# Fitting a minibinder to archaemetzincin

A tyrosine on a helix of archaemetzincin, a metalloprotease from Euryarchaeota, was the landmark of this binding site. With a nearby leucine and isoleucines, it formed a greasy patch against which the second helix of a 94-residue minibinder lay.

Target sequence: MVMIMRICIQPVGDVNDEILKFLKKKFGEVFGMCEILPKIDIPIYAYNFSRGQFNSTLILKSLPTVEDIVLGVTEVDIYADNLNFVFGEAELFGKRALISLARLRPEFYGLPPNKDVLKIRALKEAIHEIGHVLGLIHCENKRCVMSFSNSIIDVDLKDWRYCKKCLKKLQDRGIYISI

Starting binder: RDYFFPLTDDPLENARRRMEQFEESFQILIDAGNKEEAEEALLIFKTEFELFIKQEEQEAKNSENPEEILEQIKKAIEEYEAFRAERLEMIEEL

All structures here were predicted, and every change in binding was a computational model's judgment of those structures, not a measurement. Each mutant was made from the baseline, meaning the best binder up to that point, and substituted positions always belong to the binder.

## 1. Positions 5 and 18

F to W at position 5 and R to T at position 18 left predicted binding unchanged. In the binder's N-terminal loop, the larger ring still only grazed the target. On helix 1, threonine lost the arginine's hydrogen bond to target N84, and binder R1 also lost its salt bridge to target E89. Neither link appeared essential, and the starting design remained the baseline.

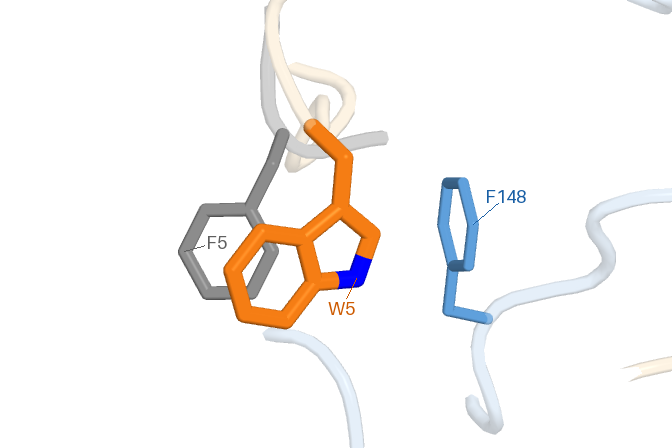
F to W at position 5 beside target F148, with the old side chain gray, the new one orange and the target blue. Only one of the repeated predictions is pictured each time, with dashes for its possible hydrogen bonds; only those that persist from model to model count as bonds in the text.

## 2. Positions 28, 29, 40 and 44

I to W at position 28, L to Y at position 29, E to F at position 40 and I to W at position 44 greatly reduced predicted binding. The model could not place this mutant reliably. Binder I44, on helix 2, had nestled among target Y109, L111, I152 and I153, so tryptophan may have overfilled that space, though the other new aromatics could share the blame.

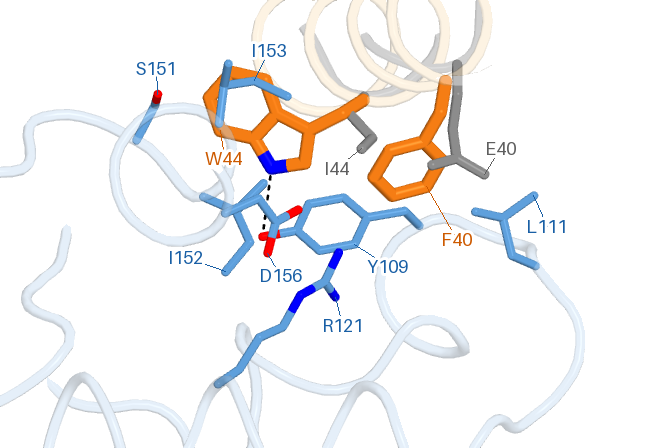
I to W at position 44 and E to F at position 40, near target Y109, L111, I152 and I153.

## 3. Positions 7 and 18

With L to M at position 7 and R to M at position 18, predicted binding stayed about level. Binder M7 traded the leucine's packing on target L83 and N84 for packing and a main-chain hydrogen bond with N82. Position 18 again gave up its hydrogen bond to target N84 at no evident net cost. Neither methionine was kept.

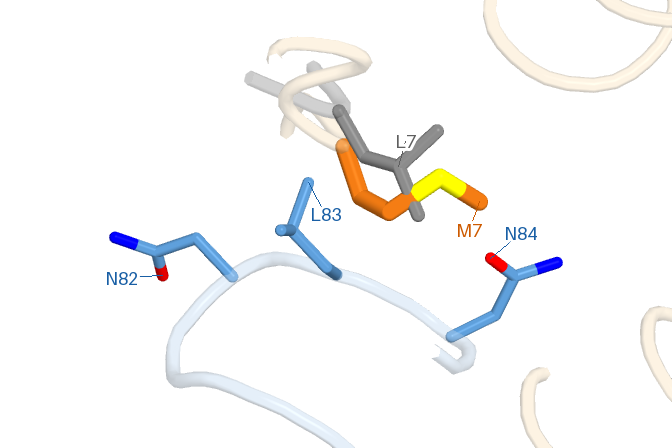
L to M at position 7 alongside target N82, L83 and N84.

## 4. Positions 5 and 48

Pairing F to Y at position 5 with E to M at position 48 reduced predicted binding sharply. The tyrosine settled against target N150. On helix 2, methionine preserved the glutamate's packing on target Y109 and S151 but lost its hydrogen bond to the I152 backbone. Burying a backbone amide without a partner is costly, which made position 48 the likelier culprit, although it was never changed alone.

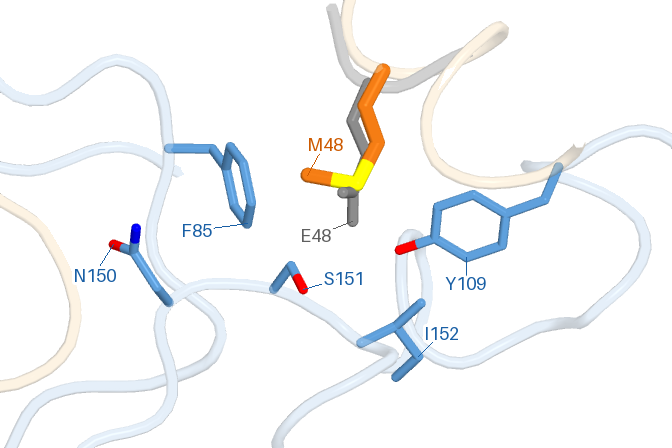
E to M at position 48 among target F85, Y109, S151 and I152.

## 5. Positions 1, 29 and 40

R to L at position 1, L to W at position 29 and E to W at position 40 reduced predicted binding. Binder W29 rested on target L157 and W40 kept contact with target L111, while leucine forfeited the salt bridge to target E89. That bridge had vanished harmlessly in earlier mutants, so the contacts did not clearly explain the decline.

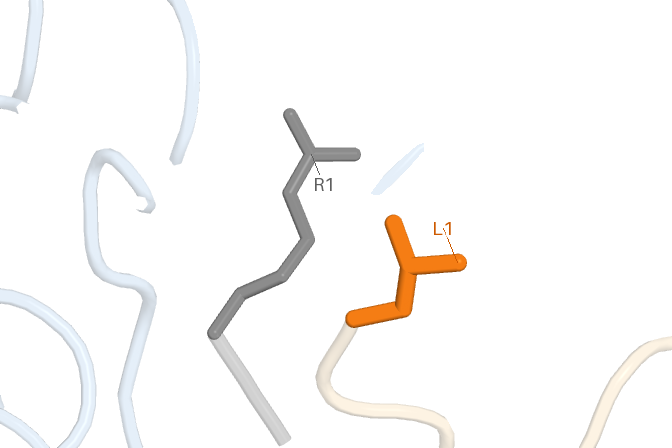
R to L at position 1, with the old binder superimposed on the new pose.

## 6. Positions 6, 24, 41 and 52

This mutant combined P to G at position 6, E to Q at position 24, A to E at position 41 and F to Q at position 52, and predicted binding was severely reduced. No trustworthy complex emerged. Binder A41 had sat against target I153, plausibly a poor place for a larger, charged side chain. Glutamine at 24 also removed the charge that had paired with target K142.

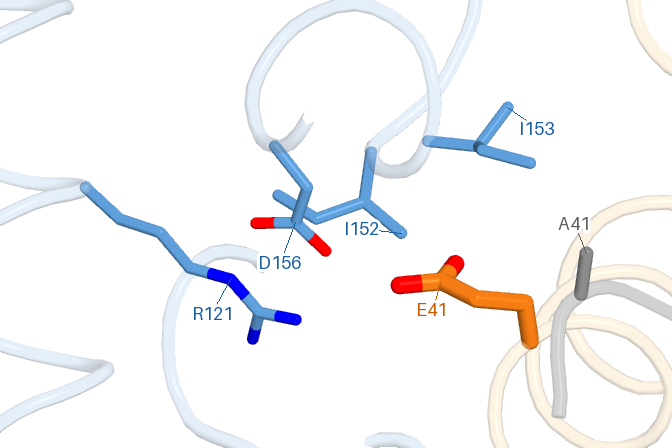
A to E at position 41 near target R121, I152, I153 and D156.

## 7. Positions 4 and 43

F to P at position 4 and L to H at position 43 improved predicted binding. Proline let go of target L83 but stayed on F148, and may have stiffened the binder's loop. On helix 2, leucine had only skimmed target Y109 and L111, whereas histidine hydrogen-bonded to the Y109 backbone and leaned on L111. A ring able to both pack and donate a hydrogen bond seemed suited to this edge of the patch. The effects were not separated, and both substitutions entered the baseline.

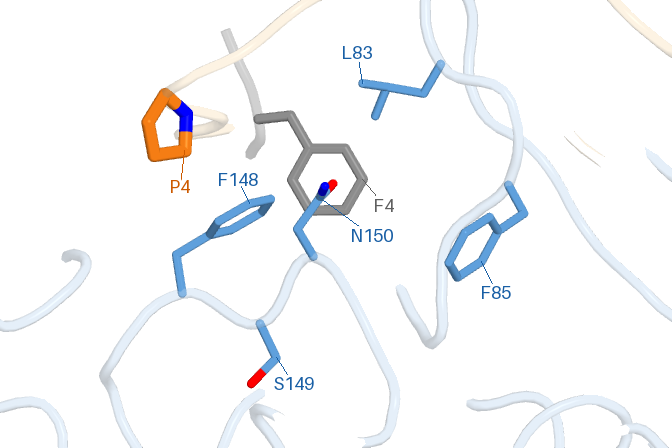
F to P at position 4 near target L83, F85 and F148.

## 8. Positions 1, 21, 41 and 59

After R to K at position 1, Q to E at position 21, A to E at position 41 and E to F at position 59, predicted binding was drastically reduced. As in mutant 6, glutamate at 41 coincided with an uncertain pose, strengthening the suspicion against it. However, binder Q21 had hydrogen-bonded to target D154, which glutamate might repel, and phenylalanine at 59 could not keep the salt bridge to target R51.

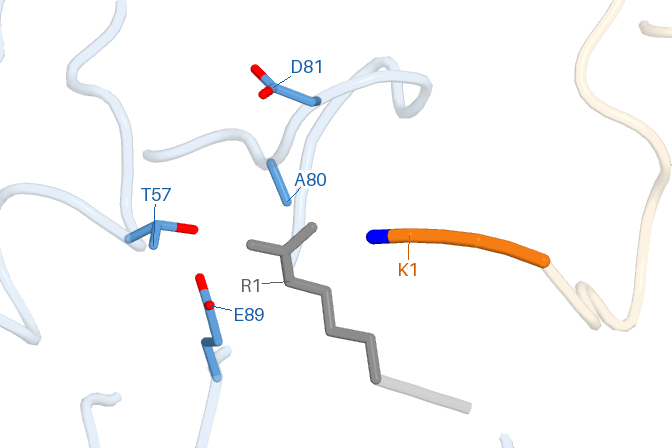
R to K at position 1, with the mutant laid onto the earlier pose near target T57, A80 and E89.

## 9. Positions 1, 2, 6 and 59

R to V at position 1, D to W at position 2, P to M at position 6 and E to D at position 59 made no appreciable difference to predicted binding. Positions 1, 2 and 59 disengaged from the target, giving up links that included E89, H138 and R51, respectively. Binder M6 gained packing on target N82, as did binder F5 on target F148. Either this compensated or the lost links mattered little. The baseline stood.

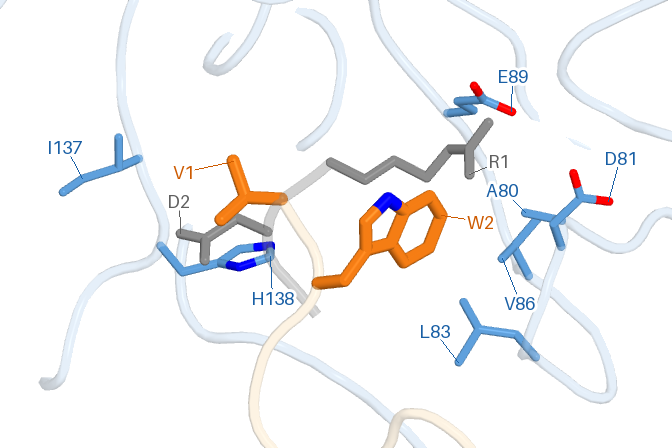
D to W at position 2 and R to V at position 1, near target E89 and H138.

## 10. Positions 1, 21, 24 and 52

R to I at position 1, Q to Y at position 21, E to D at position 24 and F to L at position 52 strongly reduced predicted binding. The tyrosine found the target's F148 backbone but lost the glutamine's hydrogen bonds to target N150 and D154. Aspartate, apparently too short, failed to hold the salt bridge with target K142. Positions 1 and 52 also lost their contacts, so no single cause could be assigned.

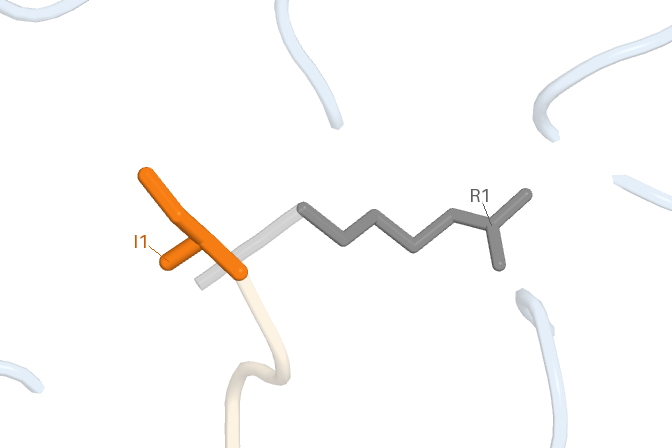
R to I at position 1, with the old binder overlaid on the new pose.

## 11. Positions 45, 47, 55 and 75

With F to I at position 45, T to V at position 47, Q to F at position 55 and K to Q at position 75, predicted binding improved. Isoleucine engaged target I153, which the old ring had merely brushed, and valine offered target Y109 a threonine-like shape without the hydroxyl. Binder F55 replaced a hydrogen bond to target N84 with packing across R51 and N84, while position 75, on helix 3, made no lasting contact. Better nonpolar fit along helix 2 was a plausible explanation, and the whole set was carried forward.

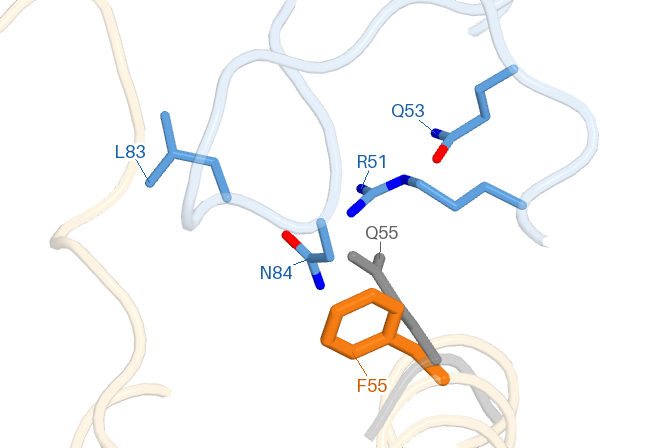
Q to F at position 55 beside target R51, Q53, L83 and N84.

## 12. Positions 43, 55 and 94

H to R at position 43, F to L at position 55 and L to M at position 94 reduced predicted binding. Arginine still touched target L111 but dropped the hydrogen bond to the Y109 backbone. Leucine at 55 kept the same partners without a flat aromatic face, and position 94 stayed out of the interface. Either helix 2 substitution could have been responsible.

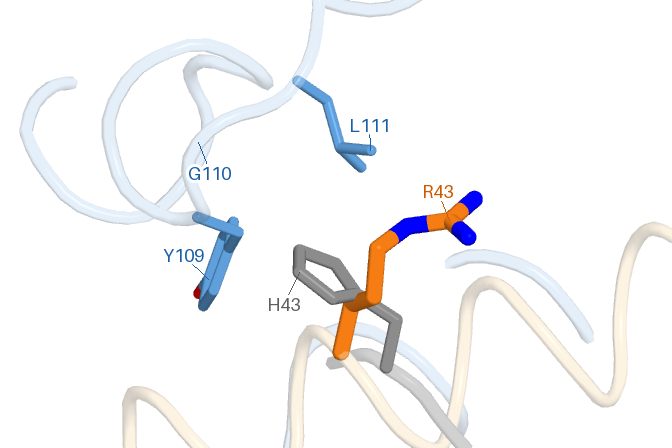
H to R at position 43 next to target Y109, G110 and L111.

## 13. Positions 22, 51 and 82

F to W at position 22, L to D at position 51 and A to V at position 82 gave improved predicted binding and a new baseline. Leucine at 51 had lain against target F108, whereas aspartate formed a salt bridge with target R103. Binder W22 touched target S151 less than the old ring had, and binder V82 had no stable target contact. The charge pair was therefore the most visible explanation, though it was not tested alone.

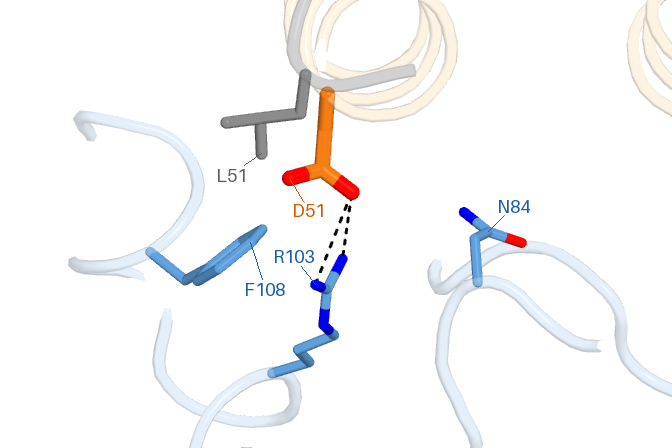
L to D at position 51 with target N84, R103 and F108.

## 14. Positions 2, 3, 5 and 58

D to N at position 2, Y to D at position 3, F to L at position 5 and Q to N at position 58 left predicted binding essentially unchanged. A negative charge near target E129 disappeared, and binder D3 and N58 hydrogen-bonded to target H138 and S50, respectively. Lost aromatic packing on target L83 and F148 may have offset those gains. The substitutions were not adopted.

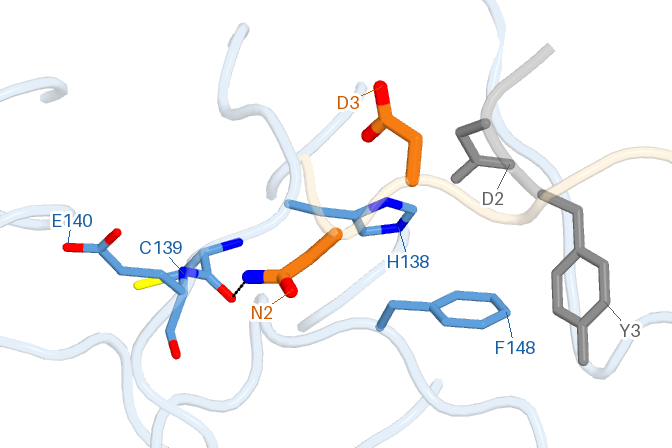
D to N at position 2 and Y to D at position 3 near target H138 and F148, with the old binder laid onto the new pose.

## 15. Positions 21, 43 and 55

Q to Y at position 21, H to I at position 43 and F to Y at position 55 reduced predicted binding by a wide margin. The binder shifted, with position 21 leaving target N150 for V117 and positions 43 and 55 coming off the target. Isoleucine could not supply the histidine's side-chain hydrogen bond, and tyrosine at 21 had accompanied a large drop before, but the trigger for the shift remained unclear.

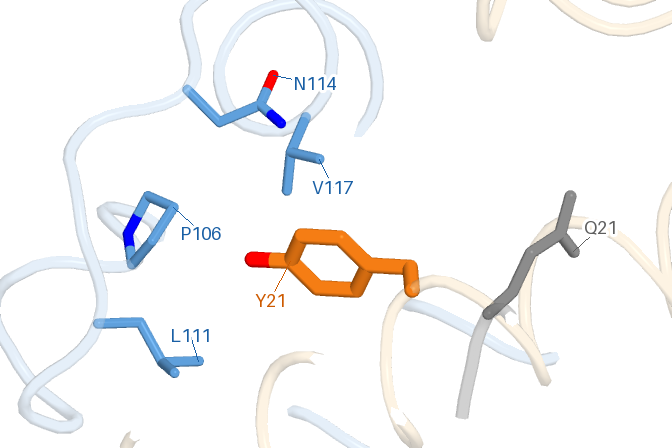
Q to Y at position 21 near target P106, L111, N114 and V117, with the old binder superimposed on the new pose.

## The resulting design and what the predictions favored

Mutant 13 was the best overall, combining its own substitutions with those of mutants 7 and 11. Its modelled interface was confident, and predicted binding was greatly improved over the start.

Final binder: RDYPFPLTDDPLENARRRMEQWEESFQILIDAGNKEEAEEALHIIKVEFEDFIKFEEQEAKNSENPEEILEQIKQAIEEYEVFRAERLEMIEEL

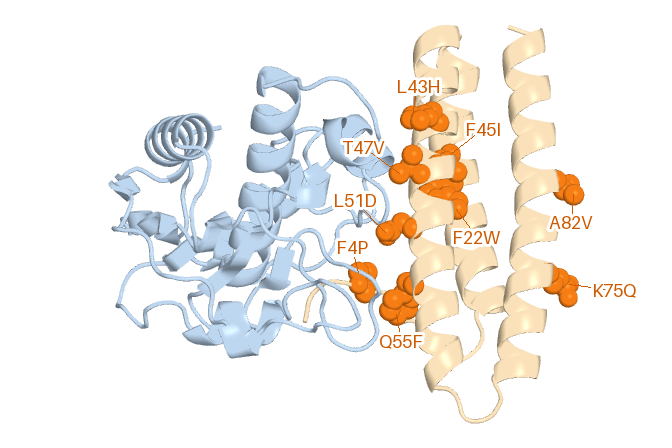
The final complex, with the target pale blue, the binder pale orange and side chains that differ from the start as orange spheres.

The predictions favored compact nonpolar side chains on binder helix 2, with A41, I44, I45 and V47 covering the target's Y109, L111, I152 and I153 patch. Around that core they favored well-placed polar groups: binder H43 and E48 bonding to the target backbone at Y109 and I152, and binder D51 opposite target R103. Phenylalanine at 55 extended the interface to target R51 and N84. On helix 1, the preferred design kept Q21 against target N150 and E24 within reach of target K142. The N-terminal loop, with P4 on target F148, was more forgiving.

Since substitutions always came in groups, the warnings are inferences. The predictions argued against bulky aromatics at 40 and 44, a charge at 41, tyrosine at 21, a shortened or neutralized acid at 24, and side chains at 43 or 48 that give up the hydrogen bonds to the target's backbone.